Mutating a nanobody against a bacterial nucleotidyltransferase

The target was a bacterial nucleotidyltransferase, or possibly one domain of it: MYKRGDREFVLDMLFACNKIMNYTKGLTYEDFKKNEMVIDAVTRNIEILGEASKSISDGLKNKYPEVGWKEIARTRDKIIHFYFGINLEIIWDIVIEDIPKLKTELEKIIKLEGWSL

The starting binder was a 123-residue nanobody: QVQLVESGGALVQPGGSLRLSCAASGFTVRSYFMRWYRQAPGKEREWVAGIFRSGGSTSYEDSVKGRFTISRDDARNTVYLQMNSLKPEDTAVYYCAARETGRWMLVDEYEYWGQGTQVTVSS

Structure prediction before any mutation:
Amino acid sequence: MYKRGDREFVLDMLFACNKIMNYTKGLTYEDFKKNEMVIDAVTRNIEILGEASKSISDGLKNKYPEVGWKEIARTRDKIIHFYFGINLEIIWDIVIEDIPKLKTELEKIIKLEGWSL
Amino acid sequence: QVQLVESGGALVQPGGSLRLSCAASGFTVRSYFMRWYRQAPGKEREWVAGIFRSGGSTSYEDSVKGRFTISRDDARNTVYLQMNSLKPEDTAVYYCAARETGRWMLVDEYEYWGQGTQVTVSS
Repeated sequence: MYKRGDREFVLDMLFACNKIMNYTKGLTYEDFKKNEMVIDAVTRNIEILGEASKSISDGLKNKYPEVGWKEIARTRDKIIHFYFGINLEIIWDIVIEDIPKLKTELEKIIKLEGWSL
Repeated sequence: QVQLVESGGALVQPGGSLRLSCAASGFTVRSYFMRWYRQAPGKEREWVAGIFRSGGSTSYEDSVKGRFTISRDDARNTVYLQMNSLKPEDTAVYYCAARETGRWMLVDEYEYWGQGTQVTVSS
């Protein structure tokens, strides 16, 4: 039986960050708000971030506590409220504030752990 | 303690301009969603404009888009609403609000409100 490890989950998270940034490149919030396909794609990748974050070992989480592992995982559980028009502003804030910072943190982890891309 | 104080409301003629200010204390406006709402007599309070924590992203209710501009001055810890081409239907009490949203949309969101400033647009 093959078991995914922390490297694979961190790479899944990095890939999801890159997708979100690519899908939203050059958009304003008003562009995002009216583009259902982009909203769906961003939302799906935030869910992937949350799923992967839940799967990261406690050992890695304790080594890199500056990453918001718990917050990212809880976002997955909350996403349905955001999607049905409750707070697209908050989803956009994640895209512009949290995603670039997470990408940088994940790249730092990959470097410090000596993992290949 | 968190406080929001609106100012700049006045009586102005249709087509005129006005700038509202929202001075904040007890937190840094750069770190919060800052929003403007308005409430006309006998009507529900409605969202008007918002500015995201990054300072570069703004949003507007359709009826004010192109006429109103929200902005932020981090040095003065103040948010502004520049209102141009004012119409009688813009008459309302304008409220500043701050929404605390931590990283990754924390579960317990708190929203703080000012006491409002009256804007009246009439001939």

The modelled site was mostly helical. It mixed nonpolar target residues such as I72, I90 and W92 with charged ones such as K78, E89 and D93. Numbering is sequential along each chain and follows no antibody scheme, and CDR1 to CDR3 are the nanobody's variable loops. All structures and binding outcomes here were computed, and none was measured. Each variant was made by mutating the best binder so far, called the working design, and was compared with it.

1. When R99Q was introduced in CDR3, predicted binding held about steady. The binder could not be placed reliably on the target with either arginine or neutral glutamine, so there were no contacts to interpret. The starting sequence remained the working design.

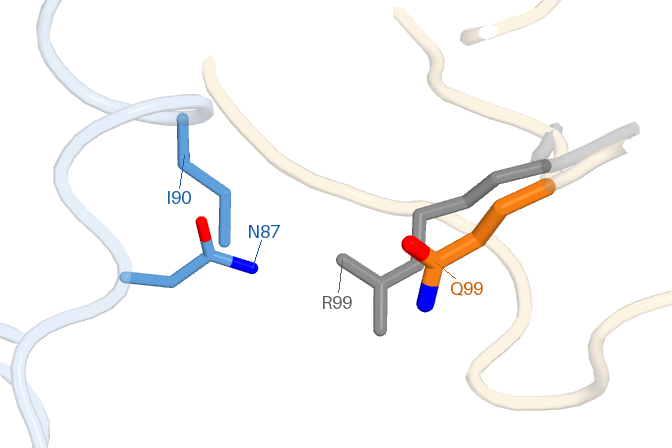
R99Q with target N87 and I90; in the close-ups, the old side chain is gray, the new one orange and target residues blue. Dashes in these pictures mark polar contacts in a single prediction; the discussion ignores those that don't recur across predictions.

2. R103Y with W104F, both in CDR3, was predicted to enhance affinity. A credible binding arrangement emerged where there had been none. Binder Y103 hydrogen-bonded to the backbone of target V67 and lay against V67, G68, E71, D98 and K101. Binder F104 nestled among target L49, E71, I72, T75, I94, D98, I99 and L102, its backbone hydrogen-bonding to T75 and D98. A phenyl ring plausibly suited this largely nonpolar pocket, though neither mutation could be credited alone. Both were carried forward.

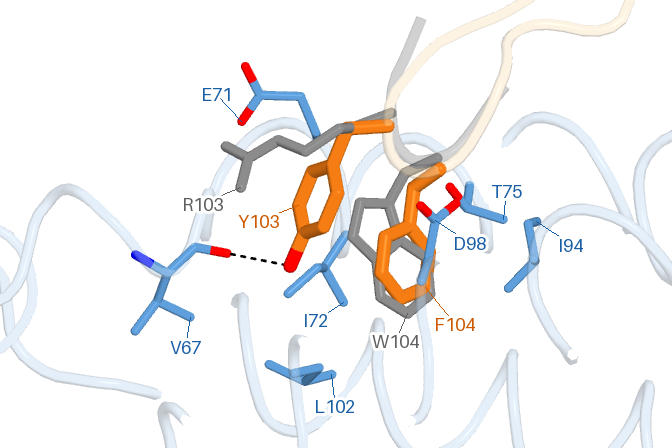
R103Y and W104F with target V67, E71, I72, T75, I94, D98 and L102.

3. With R53K and S59R in CDR2, the binder's modelled hold loosened greatly. Binder R53 had formed salt bridges with target D93 and D98 and rested against E97, while binder S59 had met target Y29. The variant had no dependable placement. Lysine keeps arginine's charge but may not span the same acids, although S59R could also have contributed. Neither was kept.

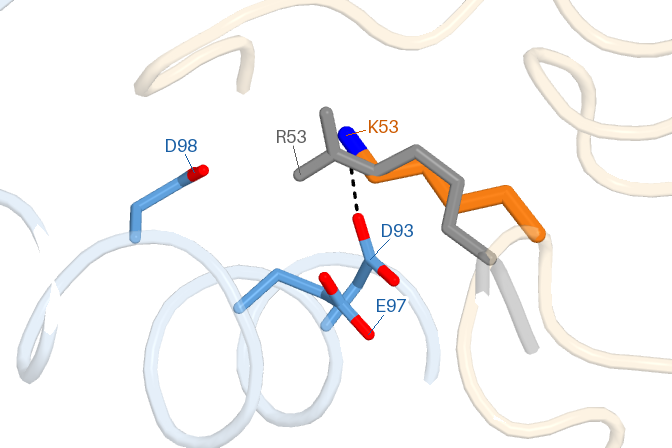
R53K with target D93, E97 and D98.

4. In the R53Y variant, predicted recognition was far poorer than in the working design. The binder again lacked a reliable position, this time through a change at 53 alone. Neutral tyrosine cannot replace the salt bridges to target D93 and D98, suggesting that this acidic patch needed arginine's broad, positively charged tip. R53 stayed.

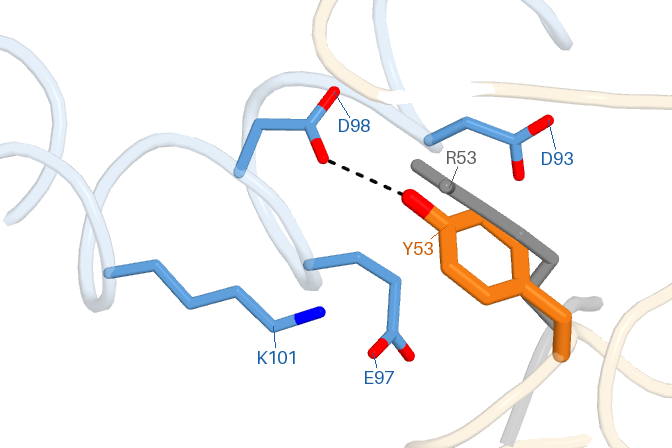
R53Y with target D93, E97, D98 and K101.

5. Introducing M105L in CDR3 left computed binding about the same. Methionine and leucine alike only grazed target I90 and I94, which probably made the exchange easy to tolerate. A salt bridge from binder D62 to target K34 disappeared without evident cost. The working design kept M105.

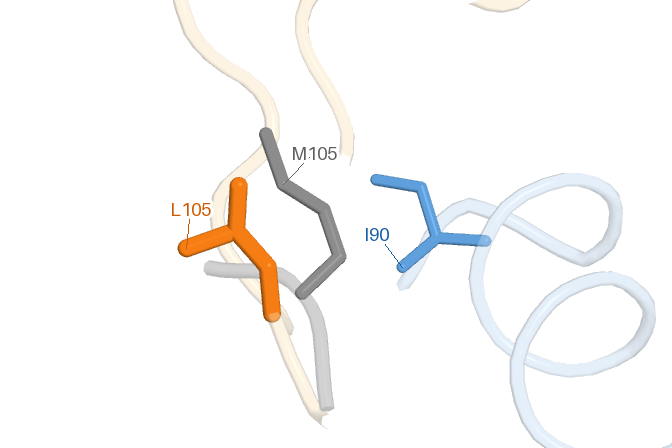
M105L with target I90.

6. F52L, in CDR2, was predicted to reduce affinity. Phenylalanine had covered target Y29, E89, W92, D93 and I96, whereas leucine reached only W92 and D93. Both side chains are hydrophobic, so the ring's broad, flat surface seemed to matter. The mutation was dropped.

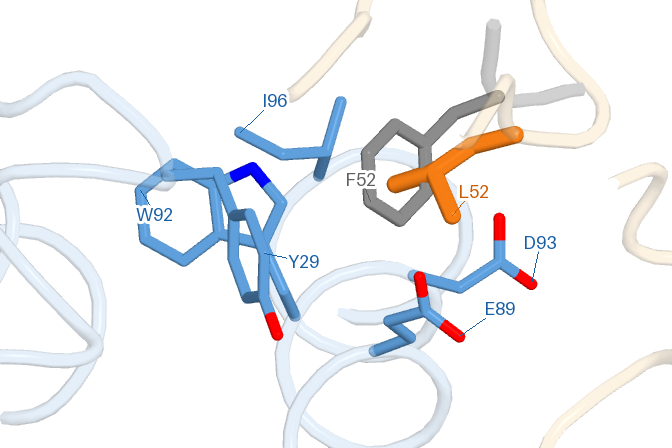
F52L with target Y29, E89, W92, D93 and I96.

7. With F33D in CDR1 and F104M in CDR3, the expected hold on the target weakened sharply. Binder F33 had leaned on target E89, I90 and D93, and binder F104 had filled the nonpolar pocket, but the variant gave no trustworthy complex. Aspartate may have been repelled by the acids, and flexible methionine may have fitted less snugly than a ring. The effects could not be separated, and both mutations were discarded.

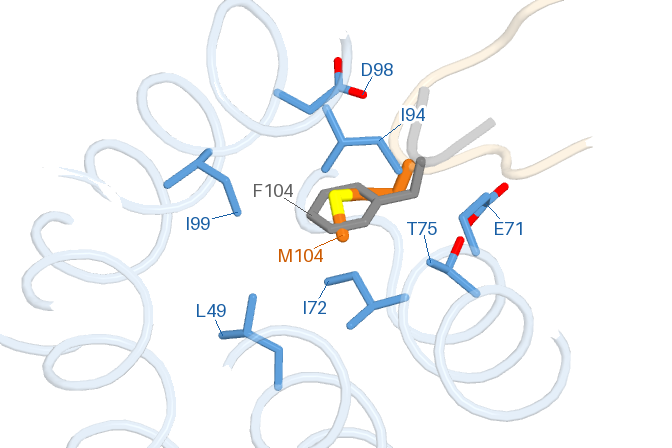
F104M with target L49, E71, I72, T75, I94, D98 and I99.

8. In the variant combining R53K and S57M in CDR2, computed recognition was poorer. Lysine retained the salt bridge to target D93 but lost the bridge to D98 and the contact with E97. Methionine merely brushed target W92, to which serine had hydrogen-bonded. Either loss could explain the decline, and the working design was unchanged.

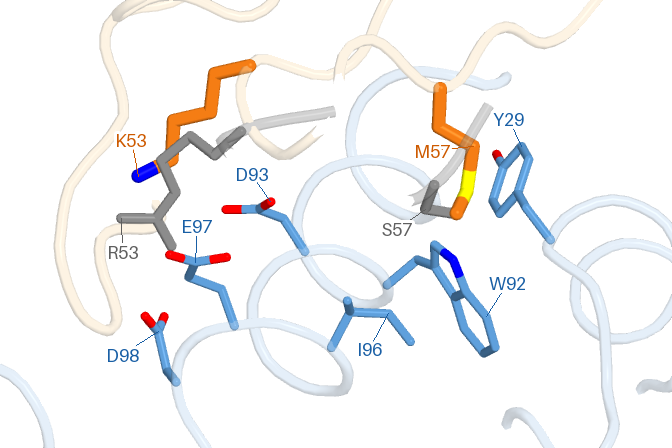
R53K and S57M with target Y29, W92, D93, I96, E97 and D98.

9. When R99E and Y103K were introduced in CDR3, predicted binding became much looser. Binder R99 had made a hydrogen bond to target N87 and a salt bridge to E89, and binder Y103 had bonded to the backbone of target V67. No convincing placement survived. Reversing the charge beside target E89 was a plausible cause, as was removing the tyrosine ring. Neither mutation went forward.

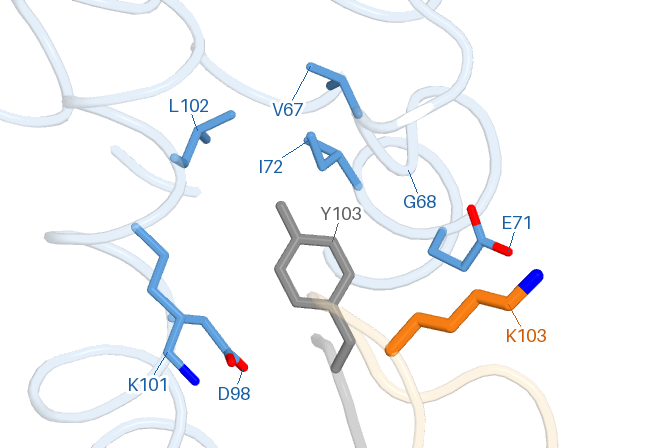
Y103K with target V67, G68, E71, I72, D98, K101 and L102.

10. F52H was predicted to lower affinity relative to the working design. Histidine hydrogen-bonded to target D93 and still met I96, but gave up Y29, E89 and W92. Binder Y103 also lost contact with target E71. As with leucine, reduced coverage was the likely cost, and the new polar bond apparently did not repay it. F52 was retained.

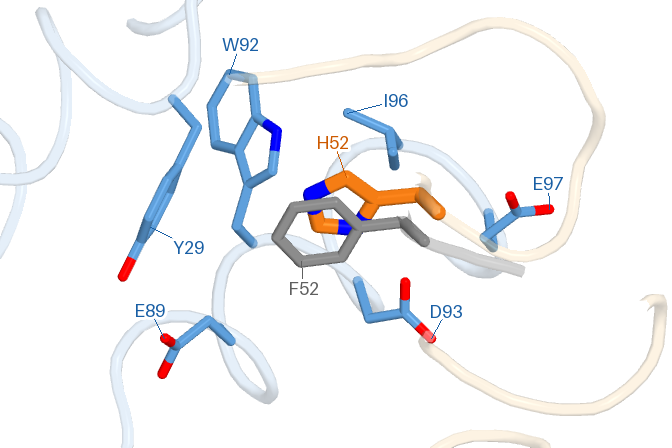
F52H with target Y29, E89, W92, D93, I96 and E97.

11. With S59W, the modelled hold was essentially unchanged. Tryptophan rested on target Y29 just as serine had, finding no new partner despite its size, and the salt bridge between binder D62 and target K34 was lost. Extra bulk here seemed to bring no net benefit, and S59 remained.

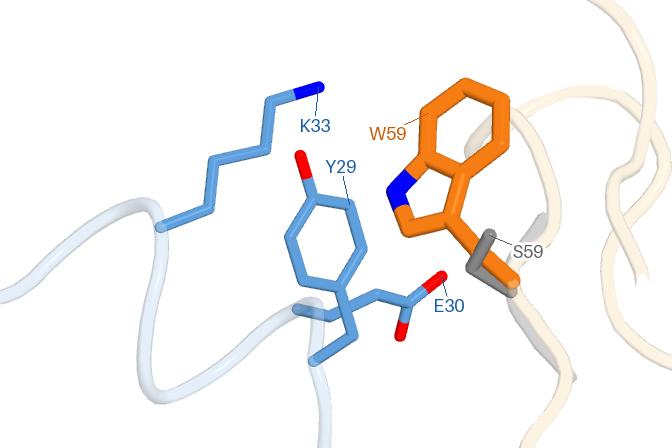
S59W with target Y29, E30 and K33.

12. In the R35K variant, altered in CDR1, predicted recognition improved. Arginine had formed a salt bridge with target E89, and lysine preserved it while also fitting closely against that residue. The slimmer side chain may have sat more comfortably, though so small a contact change explained the gain only partly. K35 joined the working design.

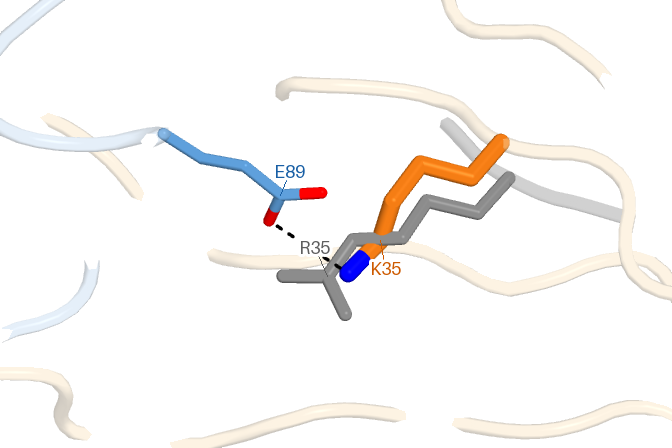
R35K with target E89.

13. Introducing V107E in CDR3 gave tighter predicted binding. Valine had only skimmed target K78 and I90, whereas glutamate lay along K78 and formed a salt bridge with it. Binder S57 also regained a hydrogen bond to target W92. Giving the target's lysine an opposite charge probably accounted for the benefit, and E107 was carried forward.

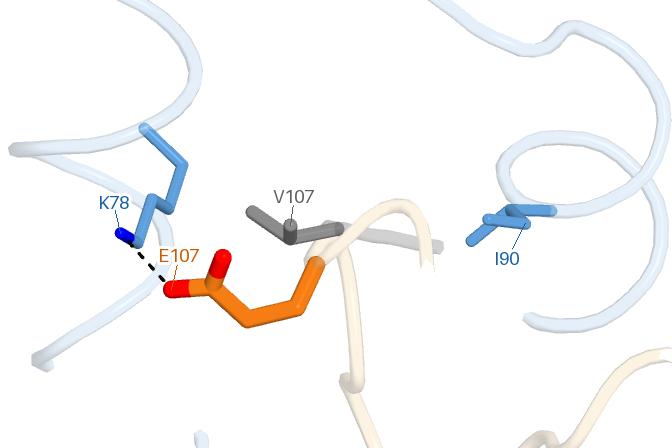
V107E with target K78 and I90.

14. R53N with S57I was predicted to reduce affinity severely. Short, neutral asparagine lost the salt bridges to target D93 and D98 and scarcely reached D93 and E97. Isoleucine traded serine's hydrogen bond to target W92 for a glancing contact with I96. The result agreed with the earlier evidence for arginine at 53, but S57I may have shared the blame. Both were set aside.

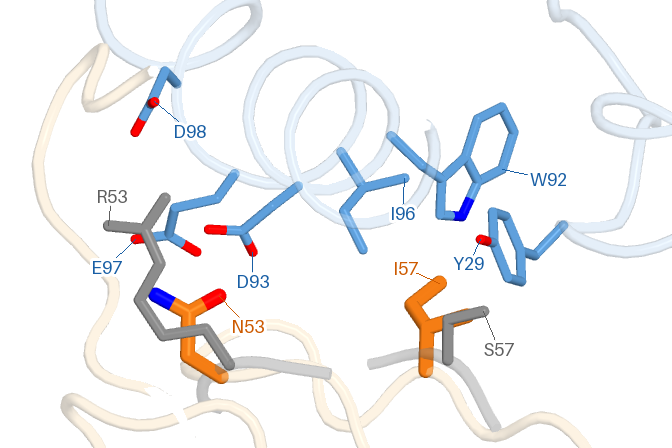
R53N and S57I with target Y29, W92, D93, I96, E97 and D98.

15. With F52R and F104W, the computed hold loosened greatly. The binder could no longer be positioned with confidence. Arginine replaced the ring that had covered target Y29, W92 and I96, while tryptophan, the starting residue at 104, may have been too large for the pocket around target I72 and I94. Either could have been responsible, and both phenylalanines stayed.

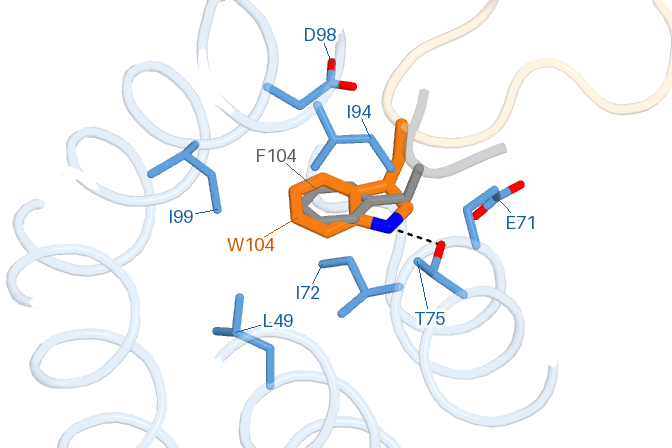
F104W with target L49, E71, I72, T75, I94, D98 and I99.

16. In the F104L variant, predicted recognition was far poorer. Leucine still touched target E71, I72 and D98, and its backbone hydrogen-bonded to T75 and D98, but packing against L49, T75, I94, I99 and L102 was gone. Nearby, binder L106 exchanged target I94 for F82 and I90, and binder Y103 lost target I72. This single mutation suggested that the pocket had to be filled, and that backbone bonds could not compensate. F104 was kept.

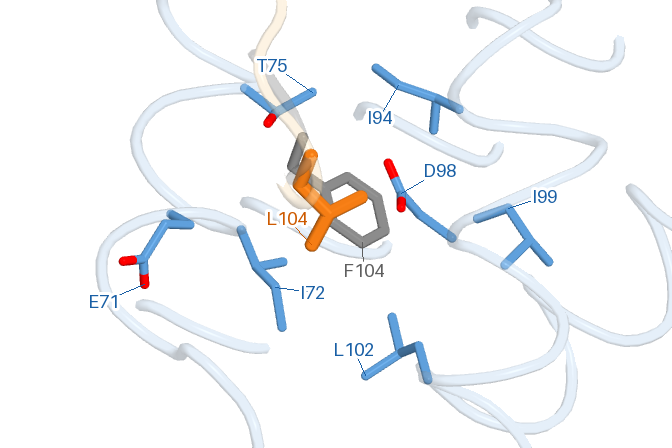
F104L with target E71, I72, T75, I94, D98, I99 and L102.

17. When L106Y was introduced in CDR3, modelled binding tightened. Leucine had contacted target T75, K78, I79 and I94. Tyrosine kept K78 and I79, extended to target F82, N87, I90 and I91, and hydrogen-bonded to the N87 backbone. Binder F104 recovered its backbone bond to target T75, and binder D108 gained contact with target N87. Meanwhile, binder Y103 drew away from target E71 and I72, and binder E107 lost its packing against target K78. A larger ring with a polar tip apparently outweighed those losses, and Y106 was adopted.

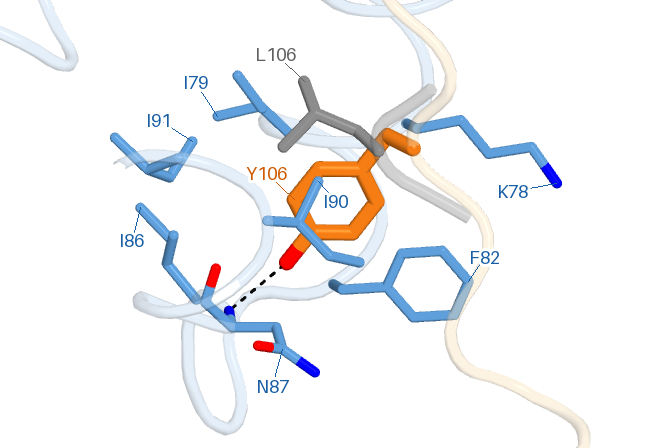
L106Y with target K78, I79, F82, I86, N87, I90 and I91.

18. D108R, in CDR3, was predicted to reduce affinity greatly. Aspartate had sat against target N87 and I90, and the arginine variant yielded no reliable complex. Greater length or reversed charge may have disturbed the loop, but the contacts did not establish why. The mutation was not kept.

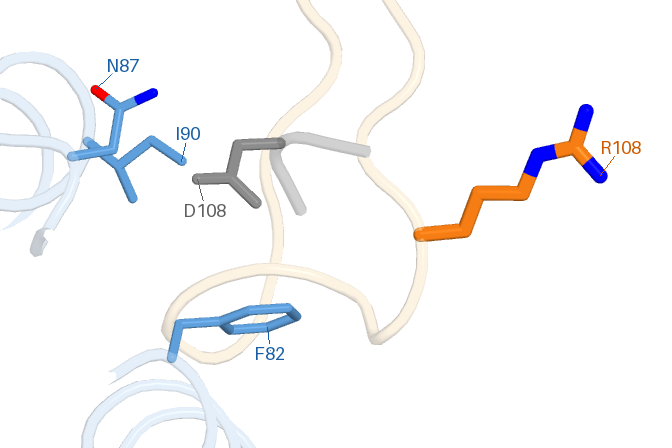
D108R, laid onto the earlier design's pose, with target F82, N87 and I90.

The best design overall was variant 17, carrying R35K, R103Y, W104F, L106Y and V107E. It was predicted to bind far better than the start, with moderate confidence in its modelled interface.

Its sequence was: QVQLVESGGALVQPGGSLRLSCAASGFTVRSYFMKWYRQAPGKEREWVAGIFRSGGSTSYEDSVKGRFTISRDDARNTVYLQMNSLKPEDTAVYYCAARETGYFMYEDEYEYWGQGTQVTVSS

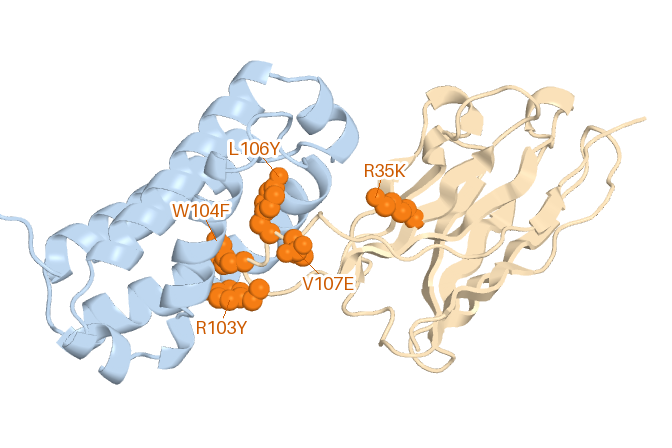
The whole final complex, with the target pale blue, the binder pale orange and side chains that differ from the start as orange spheres.

Against this target, the predictions favored well-fitted aromatic rings surrounded by complementary charges. The preferred binder rings were phenylalanine at 104 for the nonpolar pocket, phenylalanine at 52 across target Y29, W92 and I96, and tyrosine at 106 reaching the backbone of target N87. The preferred charges were arginine at 53 facing target D93 and D98, lysine at 35 facing target E89, and glutamate at 107 facing target K78. Binder F33, R99 and Y103 also lined the interface, though their individual contributions to it were not isolated.

The predictions disfavored smaller side chains at binder positions 52 and 104, replacing arginine at 53, and putting arginine at 108, while M105L and S59W made little difference. Chemical similarity alone was a poor guide: leucine did not substitute for phenylalanine, and the favored side chain was the one whose shape, reach and charge suited its own patch of the target.